# Side-chain substitutions in a minibinder for an ANR family regulator

The target, an ANR family transcriptional regulator from Photorhabdus: MNITHFNFSQRAIQSEKDEKYEIAAILWKKVAEHAKHQVNREWAECRAELNSNRHTLHKRYEELKARTSQRRKEERENRKLATALKTHIDKEEASV

The starting design, an 82-residue minibinder: MTKKEELLSKIDNLISGVKSSDILKESSKKEYIKKLKGYKNYAEKTDDDTALENGKDKTEIVILKVIVIAKEIKVEEKENAN

Predicted starting complex, target first:
């Protein structure tokens, strides 16, 4: 076992546990680069792809969540404007 | 092709792909198909471009979840073969 390969593998596993998937993908690519046997290289490359896809999923989910939050903020602002307009109209109608 | 037509076509293709999947558990197929049918129904009823873009994003999230599941299975298969 190559000490560099082992070190990258341990760091890659820890990054996965920490949900740092972009870092984990990079580390699994390093593991693949230091793999002596094709079977181990292919496994590490596959695991790098998995973590790259996990990162993409997490990123897109956060983007959707942020957009939803922004839309709700805009809806609240629009409701405040509609309420203010209605209050103004009701005040005009009550005014003599 | 309109944004609505593109989205509806993408959802239909994904429903078909989920139904025919050899990878997904039946409970997962039922869950994803239910979600996708909901997204399709909402997309059919709206002409708002913002709502259609949101539906596109939700559909892409399902695609990405399925891809992650497939890759997890592939990694597990390679582990077990070693």
């Amino acid at each position: 076992m190559n000490i560099t390969h082992f070190n990258f593998s341990q760091r890659a596993i820890q990054s996965e546990k920490d949900e740092k998937y972009e870092i984990a993908a990079i580390l699994w690519k390093k593991v693949a680069e230091h793999a002596k046997h094709q079977v181990n290289r292919e496994w590490a490359e596959c695991r790098a792809e998995l973590n790259s896809n996990r990162h993409t999923l997490h990123k897109r989910y956060e983007e959707l969540k942020a957009r939803t939050s922004q839309r709700r903020k805009e809806e609240r602002e629009n409701r405040k404007l509609a309420t203010a307009l209605k209050t103004h109209i009701d005040k005009e109608e009550a005014s003599v | 092709m309109t944004k609505k037509e593109e989205l509806l076509s993408k959802i239909d293709n994904l429903i078909s792909g989920v139904k025919s999947s050899d990878i997904l558990k039946e409970s997962s197929k039922k869950e994803y198909i239910k979600k996708l049918k909901g997204y399709k129904n909402y997309a059919e009823k709206t002409d708002d471009d913002t709502a259609l873009e949101n539906g596109k994003d939700k559909t892409e999230i399902v695609i990405l979840k399925v891809i992650v599941i497939a890759k997890e299975i592939k990694v597990e298969e390679k582990e077990n073969a070693n």

The site was a helical stretch of the target, where Trp43, Cys46, Leu50, Leu57 and Tyr61 lay among charged residues such as Glu49, Arg54, Arg60 and Arg67. The binder faced it with helix 3, which held every substituted position unless noted otherwise.

All structures and binding effects here were computed, not measured in a laboratory. Each variant was built from, and compared with, the best design so far, called the incumbent.

## 1. Lys65Val/Val68Phe

Lys65Val/Val68Phe was strongly disfavored by the calculation. Both original side chains had rested against target Leu57, and Val68 also met target Asn53 and Arg54. The variant could not be placed reliably. An aromatic ring may have been too bulky here, although neither substitution was tested alone.

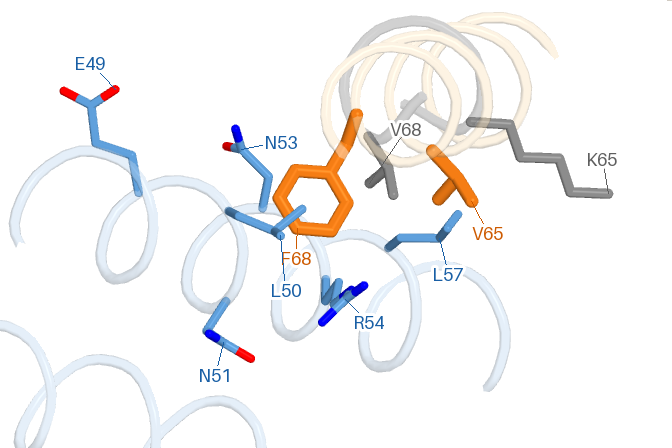
Lys65Val/Val68Phe laid onto the earlier design's pose, with old side chains gray, new ones orange, and target residues including Asn53, Arg54 and Leu57 blue. Each close-up shows one of several predicted models, with close polar atoms joined by dashes; the text follows the consensus of the predictions, so the two can differ.

## 2. Lys58Met/Ile61Val

With Lys58Met/Ile61Val, predicted binding was greatly reduced. Binder Ile61 had nestled against target Leu57, Arg60 and Tyr61, while Lys58 only grazed target Leu64. No dependable complex emerged, so lost packing from the shorter valine remained just one possible cause.

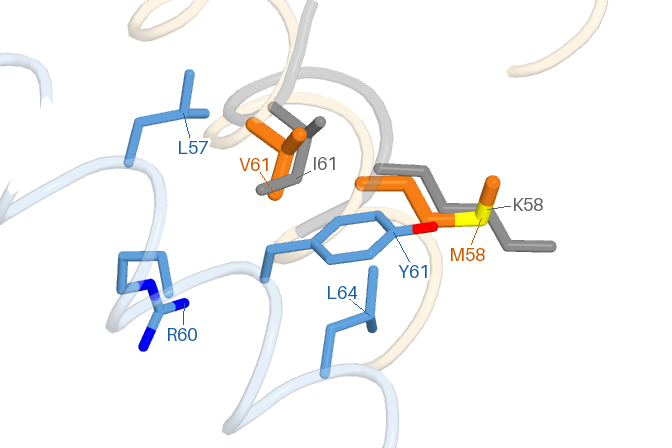
Lys58Met/Ile61Val beside target Leu57, Arg60, Tyr61 and Leu64.

## 3. Lys74Arg

Lys74Arg was predicted to be harmless but offered no advantage, and the incumbent stayed. Both long, positive side chains lay against target Cys46, preserving the contact and the charge.

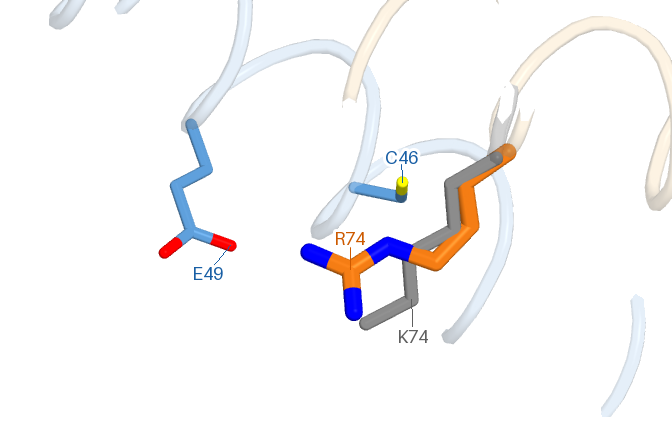
Lys74Arg near target Cys46 and Glu49.

## 4. Asn54Glu/Glu72Tyr

The modelled interface deteriorated sharply with Asn54Glu/Glu72Tyr. Binder Glu72 had touched target Leu50 and formed a salt bridge with target Arg54, whereas binder Asn54 merely brushed target Leu64 and Arg71. The new arrangement was uncertain, but removing the charge at 72 was a plausible cause.

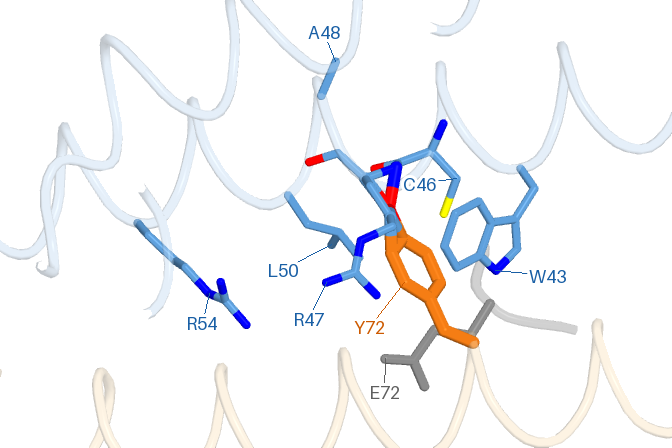
Glu72Tyr with nearby target residues, including Arg47, Leu50 and Arg54.

## 5. Lys65Arg/Lys71Arg

Lys65Arg/Lys71Arg made the modelled interaction much weaker. Binder Lys65 had contacted target Leu57, and Lys71 had paired with target Glu49 while leaning on Leu50. Although both charges survived, no trustworthy binding geometry was found. Arginine's broader tip may have fitted poorly at either position.

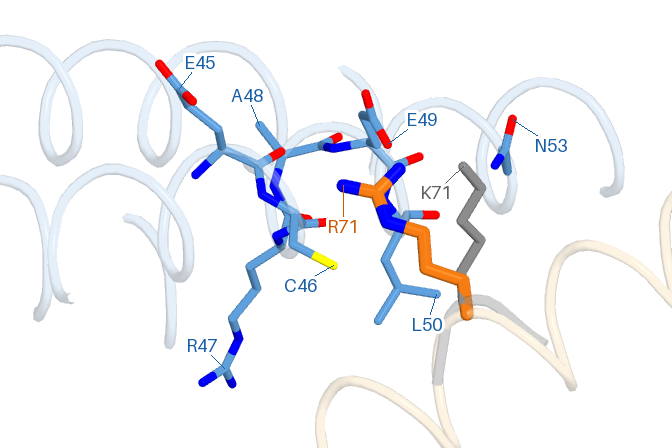
Lys71Arg laid onto the earlier design's pose, near target Glu49, Leu50 and Asn53.

## 6. Lys71Leu

Lys71Leu improved the modelled interface, and this variant became the incumbent. Leucine gave up the salt bridge to target Glu49 and instead settled against target Glu49, Leu50 and Asn53. Elsewhere, binder Asn54 gained a hydrogen bond to target Arg67, and binder Val75 lost touch with target Leu50. Exposed salt bridges often contribute little because water competes for both charges, so compact nonpolar packing was probably worth more here.

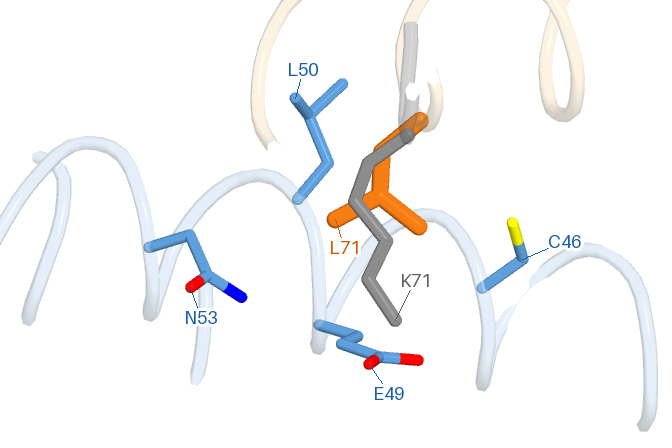
Lys71Leu among target Cys46, Glu49, Leu50 and Asn53.

## 7. Val68Phe/Asn82Gln

Val68Phe/Asn82Gln was predicted to be very harmful. Binder Val68 had sat against target Asn53 and Arg54, while Asn82, in the terminal loop, hardly reached target Val39 and Asn40. The binder's placement became unreliable, as in variant 1, casting suspicion on the shared phenylalanine.

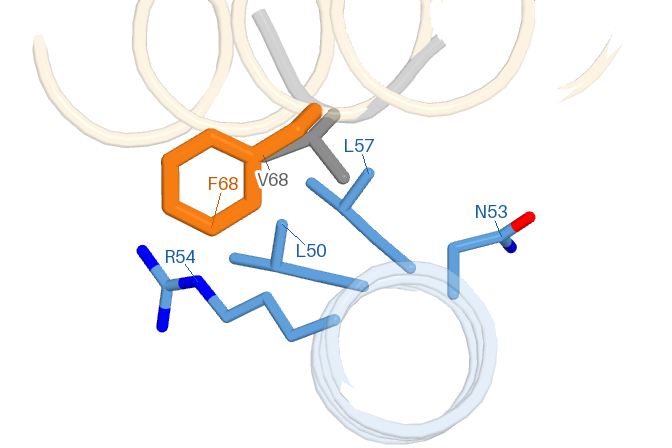
Val68Phe laid onto the earlier design's pose, beside target Leu50, Asn53, Arg54 and Leu57.

## 8. Lys56Asp/Asp57Glu

The calculation favored Lys56Asp/Asp57Glu, and both substitutions were carried forward. In the incumbent, Asp57 had formed a salt bridge with target Arg67; the longer Glu57 paired with target Arg60 instead. Binder Val75 also regained target Leu50. Position 56 made no lasting contact before or after, though its charge reversal may have suited the arginine-rich site. The two contributions could not be separated.

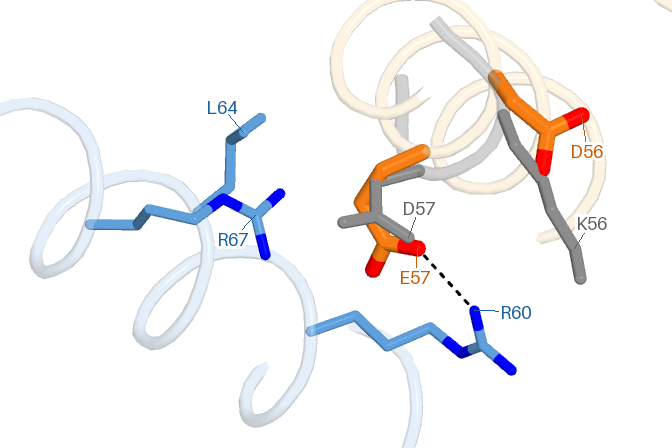
Lys56Asp/Asp57Glu with target Arg60, Leu64 and Arg67.

## 9. Ile61Ala/Lys65Leu

Predicted binding fell steeply with Ile61Ala/Lys65Leu. Isoleucine had lain against target Arg60 and Leu64, but alanine scarcely reached Arg60. Binder Leu65 preserved the contact with target Leu57. Among other shifts, binder Glu57 switched from target Arg60 to Arg67, and binder Asn54 lost its hydrogen bond. A gap left at 61 was a likely contributor.

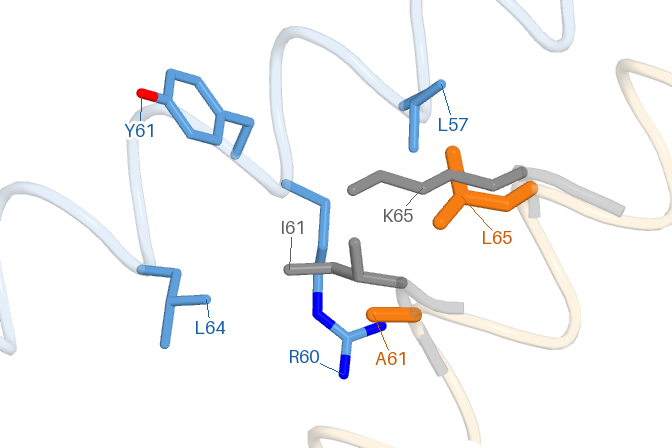
Ile61Ala/Lys65Leu facing target Leu57, Arg60, Tyr61 and Leu64.

## 10. Ile61Leu/Glu72Tyr

Ile61Leu/Glu72Tyr was heavily disfavored by the calculation. Isoleucine had engaged target Arg60 and Leu64, and glutamate target Leu50 and Arg54; their replacements' contacts could not be established. Because Glu72Tyr had also appeared in variant 4, the result said little about leucine at 61.

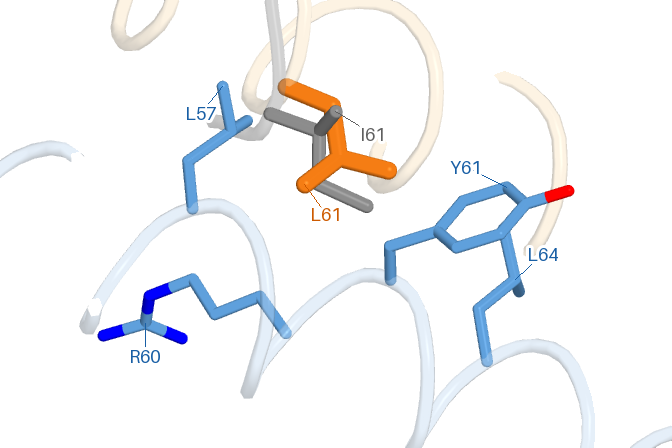
Ile61Leu near target Leu57, Arg60, Tyr61 and Leu64.

## 11. Glu31Thr/Val68Leu

The modelled interaction became far weaker with Glu31Thr/Val68Leu. Binder position 31, on helix 2, had no consistent target contact in either form. Leu68 kept valine's contacts with target Asn53 and Arg54 and added Leu50 and Leu57. However, binder Leu71 lost target Asn53, Val75 lost target Leu50, and Glu57 traded target Arg60 for Arg67. The larger side chain may have gained its contacts at its neighbors' expense.

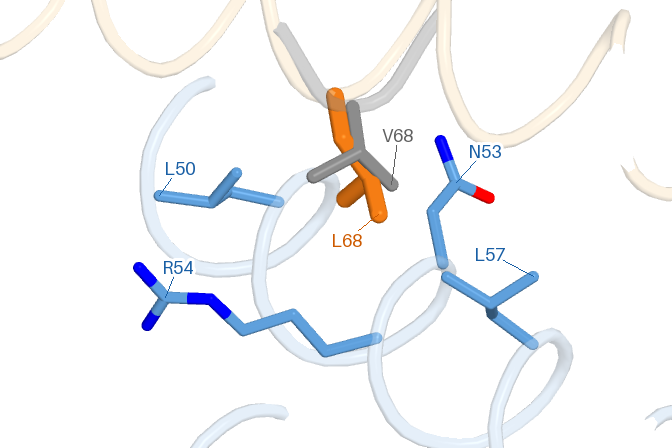
Val68Leu among target Leu50, Asn53, Arg54 and Leu57.

## 12. Ile61Thr/Val75Ile

With Ile61Thr/Val75Ile, the modelled interface deteriorated badly. The small, polar threonine only skimmed target Leu57 and Arg60, giving up isoleucine's fit against target Arg60 and Leu64. Binder Ile75 retained target Cys46, Arg47 and Leu50 and added Trp43, while binder Asn54 lost its hydrogen bond. As in variant 9, poorer packing at 61 was a reasonable but unproven explanation.

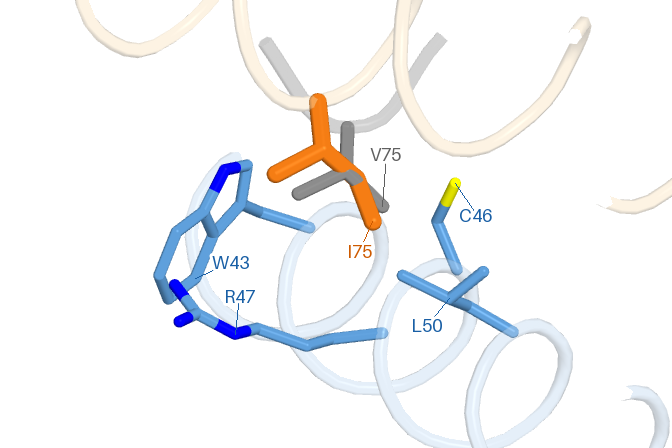
Val75Ile beside target Trp43, Cys46, Arg47 and Leu50.

## 13. Ile61Lys/Val68Glu

Ile61Lys/Val68Glu greatly reduced predicted binding. Charges replaced the nonpolar groups that had met target Arg60 and Leu64 (from position 61) and target Asn53 and Arg54 (from 68). No credible complex resulted, perhaps because partly burying a charge means stripping away its water.

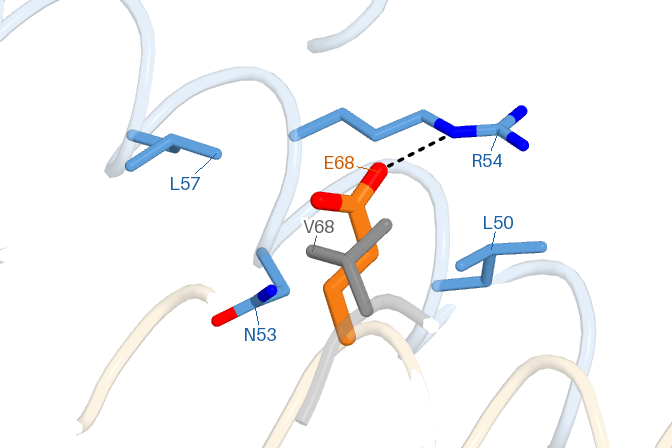
Val68Glu with target Leu50, Asn53, Arg54 and Leu57.

## 14. Glu72Leu

Glu72Leu alone was predicted to be severely harmful. Glutamate had combined contact with target Leu50 and a salt bridge to target Arg54; with leucine, the binder had no well-defined placement. Since leucine could offer packing but no charge, the salt bridge appeared important, unlike the one surrendered in variant 6.

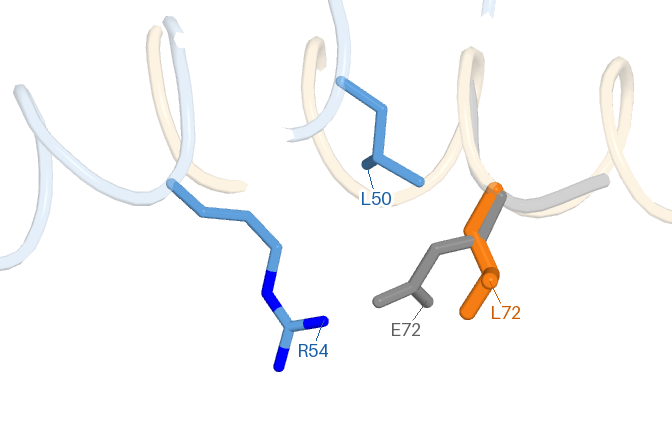
Glu72Leu next to target Leu50 and Arg54.

## 15. Glu72Gln/Lys78Thr

The calculation strongly disfavored Glu72Gln/Lys78Thr. Glutamine reduced the salt bridge with target Arg54 to a hydrogen bond and no longer rested on target Leu50. Threonine kept target Trp43 but lost lysine's contact with target Cys46 and its salt bridge to target Glu42. The result again fitted a need for charge at 72, though either substitution could have contributed.

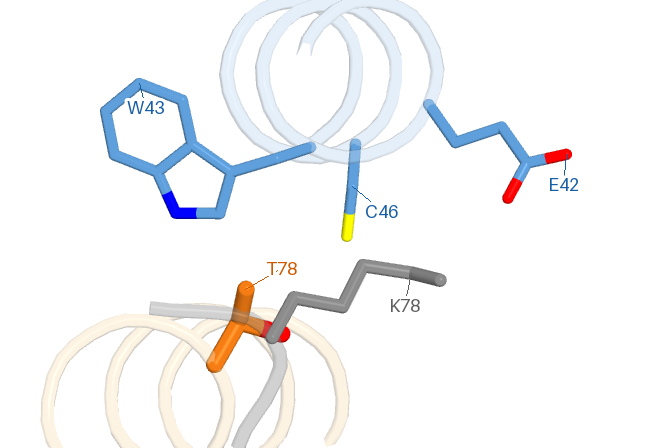
Lys78Thr near target Glu42, Trp43 and Cys46.

## 16. Ile61Met/Lys74Val

Predicted binding was essentially unchanged by Ile61Met/Lys74Val, which was not adopted. Methionine lay against target Leu57, Arg60 and Tyr61, where isoleucine had met target Arg60 and Leu64. Valine nearly lost contact with target Cys46. Polar contacts also shifted, with binder Glu60 replacing Glu57 as the partner of target Arg60. A long, flexible nonpolar residue seemed acceptable at 61, although gains and losses may have cancelled.

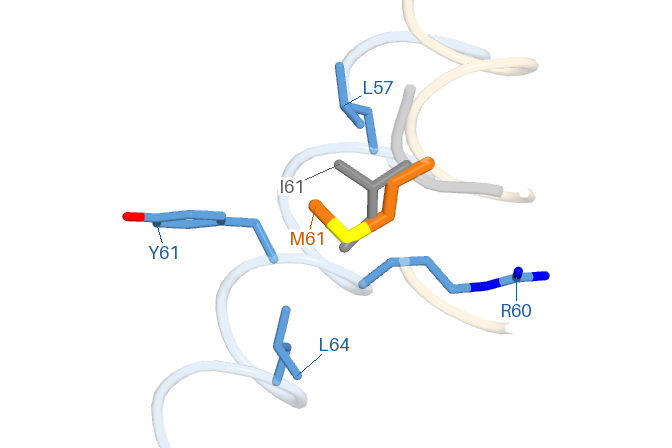
Ile61Met among target Leu57, Arg60, Tyr61 and Leu64.

## 17. Asn54Asp/Lys58Ala

Asn54Asp/Lys58Ala made the modelled interaction stronger and gave a new incumbent. Asparagine had hydrogen-bonded to target Arg67; aspartate formed salt bridges with target Arg67 and Arg71 and pressed against target Leu64. Alanine retained little of lysine's contact with that leucine, while the binder's own Leu64 gained target Asn53. Better charge complementarity probably helped, through the added acid, the removed lysine or both.

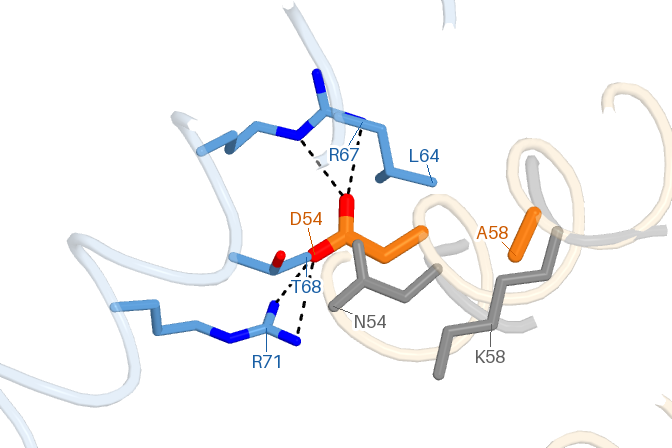
Asn54Asp/Lys58Ala beside target Leu64, Arg67, Thr68 and Arg71.

## The final design and what the predictions favored

Variant 17 was the best overall, carrying Asn54Asp/Lys56Asp/Asp57Glu/Lys58Ala/Lys71Leu. Its interface was confidently modelled, and predicted binding was greatly improved over the start.

Its sequence: MTKKEELLSKIDNLISGVKSSDILKESSKKEYIKKLKGYKNYAEKTDDDTALEDGDEATEIVILKVIVIALEIKVEEKENAN

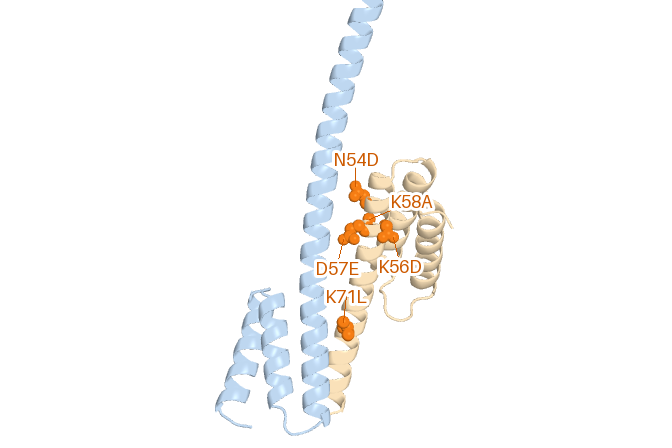
The final complex, with the target pale blue, the binder pale orange, and side chains that differ from the start as orange spheres.

The predictions favored a helix presenting acids to the target's arginines: binder Asp54 to Arg67 and Arg71, Glu57 to Arg60, and Glu72 to Arg54. Along the same face, they favored well-fitted nonpolar side chains: isoleucine or perhaps methionine at 61, a small valine at 68, and leucine at 71. Binder Leu64, Lys65 and Val75 completed the packing, with Lys78 and Glu79 against target Trp43, while position 74 tolerated change.

The clearest thing to avoid was removing the acid at 72. Variants with larger or charged residues at 68, small or polar ones at 61, or arginines at both 65 and 71 were also strongly disfavored, although that evidence came entirely from paired substitutions.